# Mutating a nanobody against inosine-5'-monophosphate dehydrogenase

The target is inosine-5'-monophosphate dehydrogenase from Eubacteriales, and the sequence used here may be a single domain of it.

Target sequence: MKIRDIMHYEVVMLNPEDTVKKALDLMNEKKINGAPVVDKYRKLQGIVVKADIYRFLIEEGHYDTYPISNIMTKSVVTADIDEDIVDAAQKIIENNIEAIPILEDKKVVGLLSMENIIEHFIELNKRR

Starting nanobody: EVQLVESGGGLVQAGGSLRLSCVASGIDHPLNVVAWYRQPPGNERDWVATILFKYEIYADSVKGRFTVSRDNAKNTLYLQMNSLEPEDTATYYCWDYFEEIWGQGTLVTVSS

Co-folded model of the target and the binder:
């Protein structure tokens, strides 16, 4: 089963110049733990997660007015929307990450977490 | 040739326990994405439990009573069934995601 077959949700995306405060506020509002960081053409620039924001903010001299480009992870493992969801799960586990950006035609179209994959596995098993 | 062979089924009284085994032969991969299904008499095949890498996922009807596990050294998938109820009566099948194959099934009958 391909990621395309289960990808039907809107994704929150950030820009490198967004502040740490904006990113954290948006993640709290949308009840998400991470977001891809993209340029104006939706090309992937990095990923930011709440854990990185919290680690940044507890250090002296770090403020929520800083751009997220200062804290984002730039070397990002991705998956194509036409990849199998189990291969995506393996990438998440093997790379010890929480979520993986999904690309279609070199543009970010979503973010896939292990929780999302498990929820879809449960849903599919109910339908057979 | 890849084969899955279930065993351990039988007749058991309500409240009892059984442990099912599924031995995989001819595979060249670990049992990383594998599942148990069951087919009650006269009904469609229902999902029971899945191993998805390090995660174990259960149908609501068996949570807390059934435990899925595996032994990759023996290429064997297990289902420990406790607190069995008459509605657990079914033929139990194992399934491998990568090979897309089923076993022949093992019958579990739970009497009141």
């Amino acid at each position: 089963m391909k990621i395309r077959d289960i990808m039907h949700y809107e994704v929150v995306m950030l820009n490198p110049e967004d502040t740490v405060k904006k990113a954290l506020d948006l993640m709290n509002e949308k009840k998400i733990n991470g977001a891809p960081v993209v340029d104006k053409y939706r090309k992937l620039q990095g990923i930011v997660v709440k854990a990185d924001i919290y680690r940044f903010l507890i250090e002296e001299g770090h403020y929520d007015t800083y751009p997220i480009s200062n804290i984002m992870t730039k070397s990002v493992v991705t998956a194509d929307i036409d990849e199998d969801i189990v291969d995506a799960a393996q990438k998440i586990i093997e790379n010890n990450i929480e979520a993986i950006p999904i690309l279609e035609d070199k543009k970010v179209v979503g973010l896939l977490s292990m929780e999302n994959i498990i929820e879809h596995f449960i849903e599919l098993n109910k339908r057979r | 040739e890849v084969q899955l062979v279930e065993s351990g089924g039988g007749l058991v009284q309500a409240g009892g326990s059984l442990r099912l085994s599924c031995v995989a032969s001819g595979i060249d991969h670990p049992l990383n994405v594998v599942a148990w299904y069951r087919q009650p008499p006269g009904n469609e095949r229902d999902w029971v439990a899945t191993i998805l890498f390090k995660y174990e996922i259960y149908a609501d009807s068996v949570k807390g009573r059934f435990t899925v596990s595996r032994d990759n050294a023996k290429n064997t998938l297990y289902l420990q069934m406790n607190s069995l109820e008459p509605e657990d009566t079914a033929t139990y099948y194992c399934w491998d995601y990568f090979e897309e194959i089923w076993g022949q099934g093992t019958l579990v009958t739970v009497s009141s």

Residues are numbered sequentially along each chain, not by an antibody scheme. Every structure and binding outcome here is computed, not measured.

The nanobody sits on a largely helical surface. In CDR2, F53 lies against target V86, A89, Q90 and I93, Y55 against target I93, M114 and I118, and L52 against target F121. V33 in CDR1 joins Y97 and F98 in CDR3 around target V86, and Y97 also hydrogen-bonds to the target's D84 and M1 backbone. Framework residues Y37 and W47 meet target N125, with Y37 reaching target R128 as well.

Each mutant is built on the best design so far, called the current lead, and compared with it.

## F53->Q + F98->Y

F53->Q + F98->Y is expected to weaken binding greatly. The mutant cannot be placed reliably on the target, so its contacts are unknown. Polar glutamine may be a poor substitute for a ring covering target V86, A89 and I93, but this pair does not separate the two mutations. The starting design remains the lead.

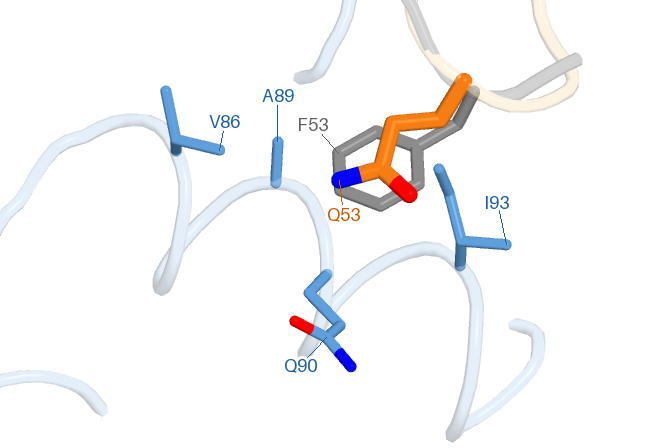
F53->Q beside target V86, A89, Q90 and I93, with the old side chain gray, the new one orange and the target's residues blue. Dashes in these pictures mark polar contacts in a single prediction; the discussion ignores those that don't recur across predictions.

## H29->R + T50->F

H29->R + T50->F is a predicted improvement on the current lead. In CDR2, T50 only grazes target F121 and N125, whereas phenylalanine rests on target F121 and I122. Nanobody Y37, W47 and W95 also gain packing. Position 29 in CDR1 has no lasting contact either way, so added hydrophobic contact is a plausible, unproven explanation. Both mutations are carried forward.

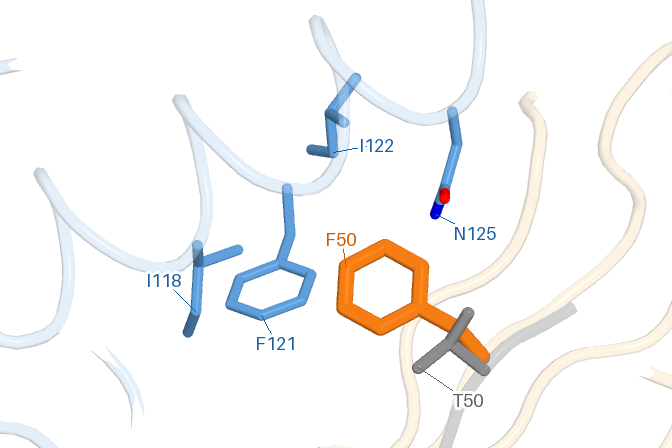
T50->F with target I118, F121, I122 and N125.

## F98->Y

Taken alone, the F98->Y mutant may well bind as tightly as the current lead, according to the prediction. Either ring lies against target V86, and the hydroxyl brings no evident benefit, so the mutation is not kept. This points to F53->Q as the likelier cause of the earlier large loss, although the background differs.

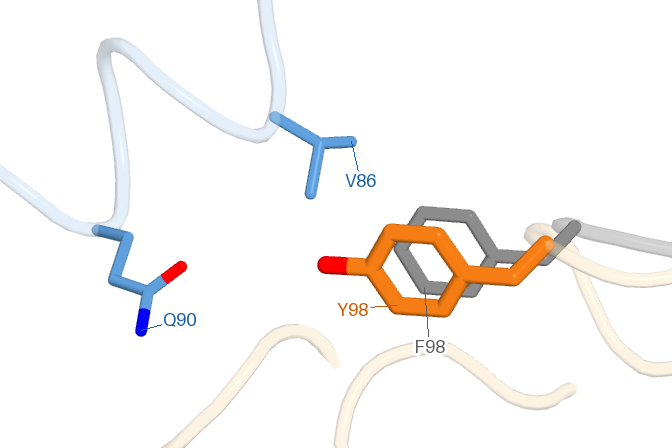
F98->Y with target V86 and Q90.

## Y55->M

Y55->M is expected to weaken binding. Methionine still meets target I93 and M114 but no longer reaches target I118. Contacts shift elsewhere too: nanobody L52 gains target A89, for example, while F50 loses target I122. The broad ring probably spans this hydrophobic patch better than a flexible chain, and Y55 stays.

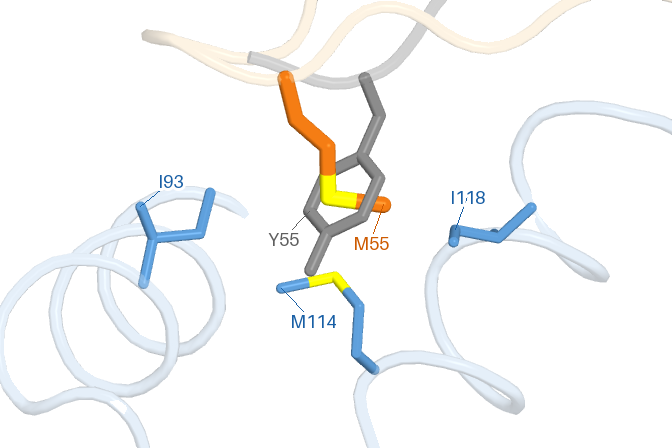
Y55->M with target I93, M114 and I118.

## I57->F

I57->F is a computed regression from the current lead. Isoleucine at this CDR2 position touches target I118 and I122, while phenylalanine keeps only the first. The rigid ring may fit poorly in this lead, which already places F50 against target I122. I57 is retained.

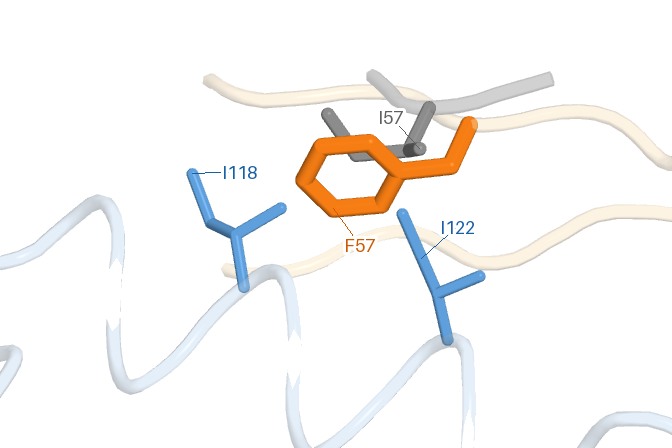
I57->F with target I118 and I122.

## F50->T + I57->L

The F50->T + I57->L mutant may well match the current lead in predicted affinity. Position 50 trades packing against target F121 and I122 for a hydrogen bond to target N125, while L57 holds target I122 but loses I118. Nanobody Y37 and W102 also lose contacts. The contacts do not readily explain why these losses cost so little, and the lead is unchanged.

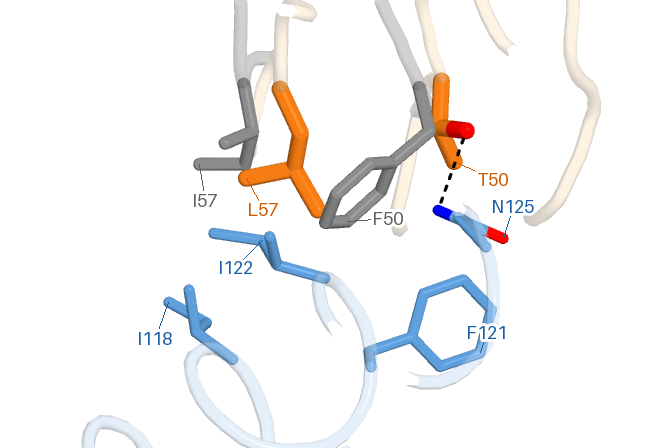
F50->T + I57->L with target I118, F121, I122 and N125.

## V34->M + F50->T + F98->Y + E100->D

V34->M + F50->T + F98->Y + E100->D is expected to improve binding. The contacts offer no clear reason. Positions 34 in CDR1 and 100 in CDR3 have no stable target contact before or after, the ring at 98 stays on target V86, and T50 gives up most of the phenylalanine's packing. A change in loop shape is conceivable, but no single mutation can take the credit. All four enter the lead.

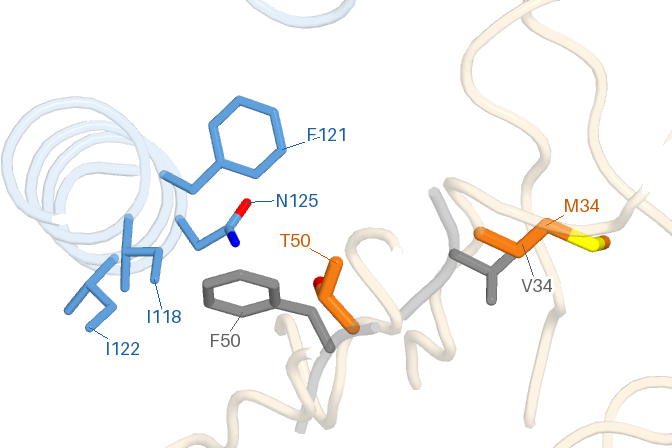
F50->T + V34->M with target I118, F121, I122 and N125.

## V33->I + T50->F + Y97->F + Y98->D

V33->I + T50->F + Y97->F + Y98->D is a predicted step back from the current lead. I33 keeps valine's contacts, and F50 adds packing. Without the hydroxyl, however, F97 loses the hydrogen bonds to the target's D84 and M1 backbone, and D98 leaves target V86. These CDR3 losses plausibly outweigh the gains, which include new framework hydrogen bonds to the target backbone. The mutant is set aside.

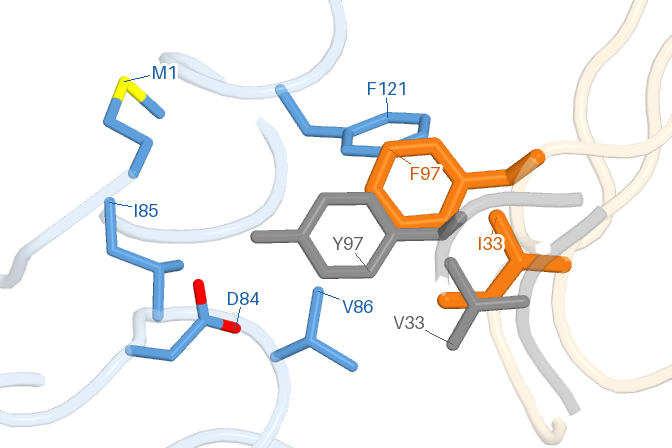
Y97->F + V33->I with target M1, D84, I85, V86 and F121.

## I57->Y + Y98->T

As modelled, the I57->Y + Y98->T mutant may well bind as tightly as the current lead. Y57 preserves contact with target I118 and I122 and adds a hydrogen bond to target N125, while the short T98 loses target V86. A gain and a loss may be cancelling. Neither mutation is kept.

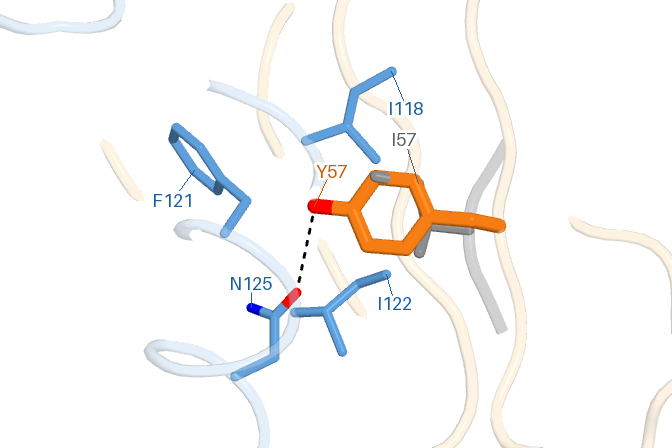
I57->Y with target I118, F121, I122 and N125.

## I57->F alongside T50

On this lead, I57->F is expected to leave binding about as it is. The ring now keeps both target I118 and I122 and adds target F121. The contrast with its earlier result suggests that T50 leaves room that F50 does not, though the two leads also differ elsewhere. I57 stays.

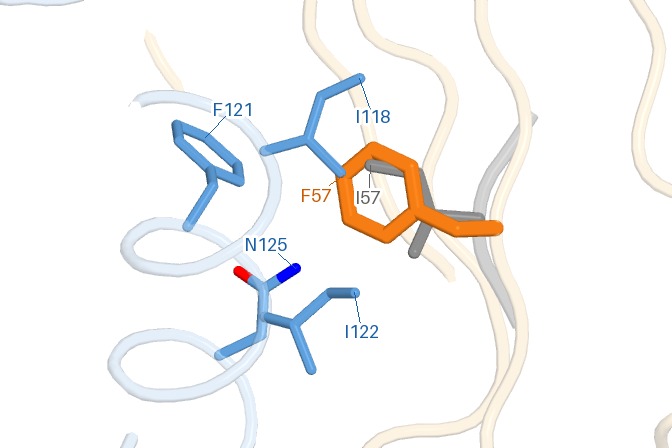
I57->F with target I118, F121, I122 and N125.

## E56->Q + I57->L + Y98->F + E99->D

E56->Q + I57->L + Y98->F + E99->D gives essentially no predicted change from the current lead. Nanobody positions 56 and 99 form no persistent contacts, L57 holds target I118 but loses I122, and F98 still covers target V86. These conservative changes seem tolerated together, but none is adopted.

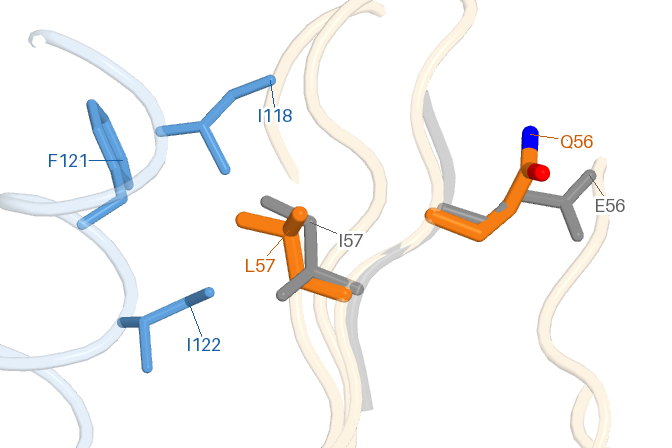
I57->L + E56->Q with target I118, F121 and I122.

## V33->W + L52->V + I57->V + Y98->N

The V33->W + L52->V + I57->V + Y98->N mutant may well bind far less tightly than the current lead, the prediction indicates. No dependable bound arrangement emerges. Tryptophan might crowd the space that V33 occupies beside target V86 and F121, while the other mutations shrink side chains that cover hydrophobic surface. The lead stands.

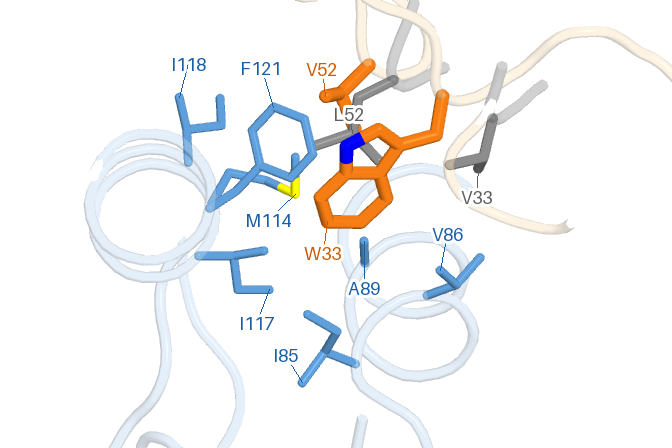
V33->W + L52->V with target residues including V86, M114, I118 and F121.

## Y98->F + D100->E

Y98->F + D100->E is expected to weaken binding. The contacts do not show why: both rings meet target V86, and neither acid holds a steady contact. Since exchanging these rings makes little difference in earlier mutants, a preference for aspartate at 100 is a reasonable inference, though it is not tested alone. Y98 and D100 remain.

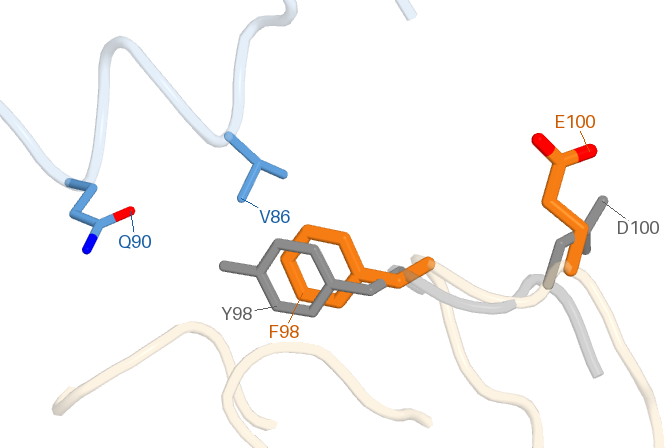
Y98->F + D100->E with target V86 and Q90.

## F53->I + Y97->D

F53->I + Y97->D is a modelled regression from the current lead. I53 retains target A89, Q90 and I93 but loses V86. D97 forfeits tyrosine's hydrogen bonds and only brushes target V86 and F121, and nanobody Y98 also slips off that valine. Uncovering it and bringing a negative charge toward target D84 could both hurt. Neither mutation is kept.

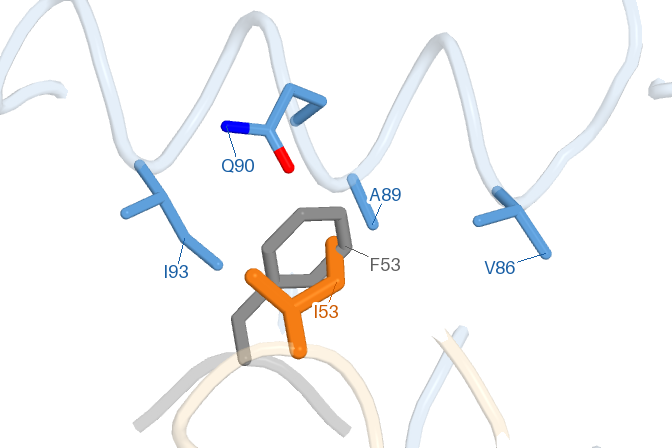
F53->I with target V86, A89, Q90 and I93.

## Y98->L + D100->Q

The Y98->L + D100->Q mutant may well fall below the current lead in predicted affinity. Leucine scarcely reaches target V86, where the tyrosine ring rests. Position 100 has no firm contact in either form but loses its charge. Either change could be responsible, and the lead is unchanged.

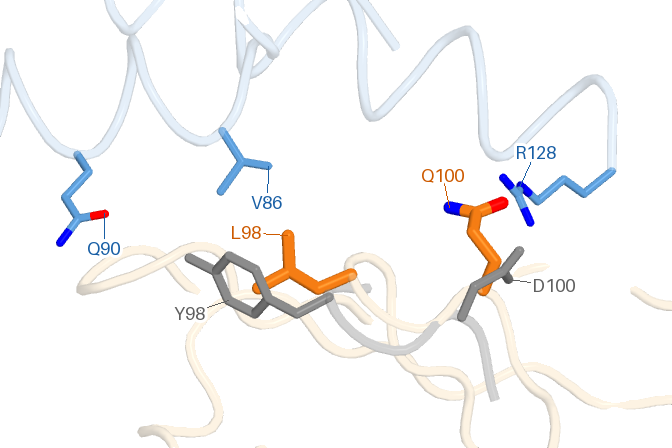
Y98->L + D100->Q with target V86, Q90 and R128.

## V33->A

V33->A is expected to improve binding. Alanine keeps target V86 and gives up target F121, while nanobody T50 settles against target F121 and I122. Y37 loses a hydrogen bond to target N125 but gains packing there. The smaller side chain may let neighbouring residues seat more closely. This mutation is carried forward.

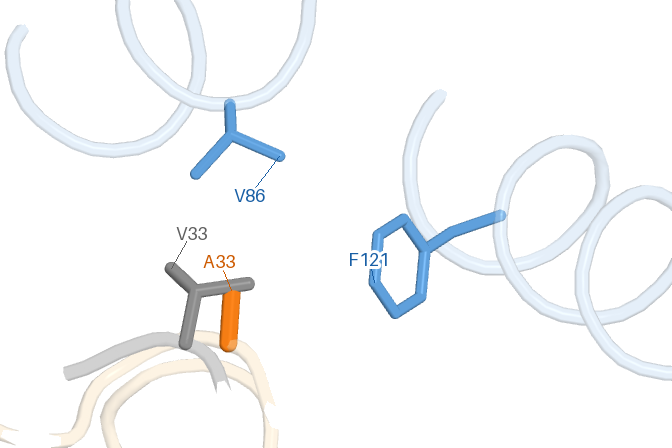
V33->A with target V86 and F121.

## D28->T

D28->T brings no appreciable computed change from the current lead. This CDR1 position has no sustained target contact with either side chain, which fits the neutral result. D28 stays.

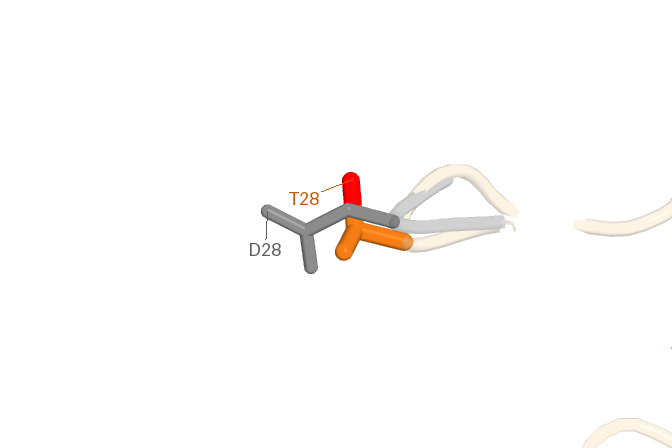
D28->T, with no target residue close enough to be drawn.

## T50->V + L52->V + Y98->R + D100->Y

By prediction, the T50->V + L52->V + Y98->R + D100->Y mutant may well bind far less tightly than the current lead. Its placement is too uncertain to assign contacts. In the lead, T50 hydrogen-bonds to target N125, L52 lies among target V86, M114, I118 and F121, Y98 hydrogen-bonds to target D87, and D100 forms a salt bridge with target R128. The mutations put all of these at risk, so none can be singled out, and the mutant is dropped.

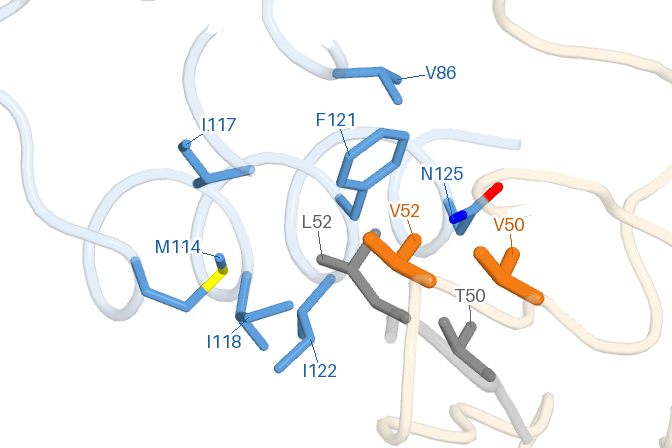
L52->V + T50->V with target residues including V86, M114, I118, F121 and N125.

## The resulting design

The best design is the lead produced by V33->A, which is predicted to bind far better than the starting nanobody. It carries H29->R + V33->A + V34->M + F98->Y + E100->D, with position 50 back at threonine.

Final sequence: EVQLVESGGGLVQAGGSLRLSCVASGIDRPLNAMAWYRQPPGNERDWVATILFKYEIYADSVKGRFTVSRDNAKNTLYLQMNSLEPEDTATYYCWDYYEDIWGQGTLVTVSS

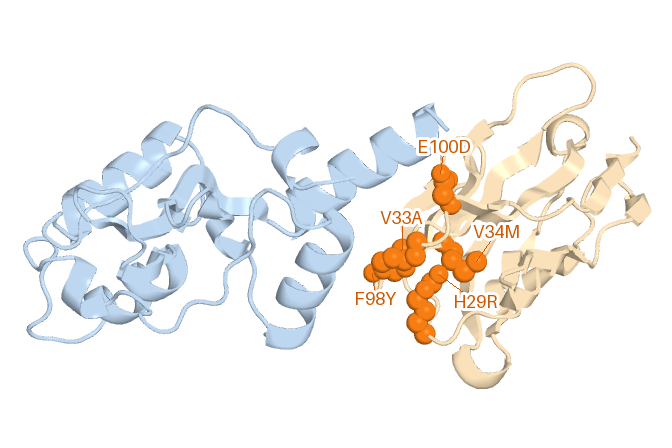
The whole final complex, with the target pale blue, the nanobody pale orange and side chains that differ from the start as orange spheres.

## What this target wants from a binder

The predictions favor hydrophobic coverage of the target's helical surface at V86, A89, I93, M114, I118, F121 and I122. Nanobody L52, F53, Y55 and I57 supply much of it. Position 33 does better with alanine than valine, and position 57 accepts an aromatic ring in designs with threonine at 50.

Around this patch, the favored design makes polar contacts: Y97 with the target's D84 and M1 backbone, Y98 with target D87, T50 and Y37 with target N125, and D100 with target R128. The rings at 97 and 98 also cover target V86, while nanobody W47, W95 and W102 pack along the target's C-terminal end. R29 and M34 arrive only with other mutations, so their own value is unknown.

The predictions argue against methionine at 55 and against phenylalanine at both 50 and 57. Less directly, through combined mutants, they discourage bulk at 33, shortening L52, removing the ring at 53, and replacing Y97 or D100. An aromatic residue is also the safer choice at nanobody position 98.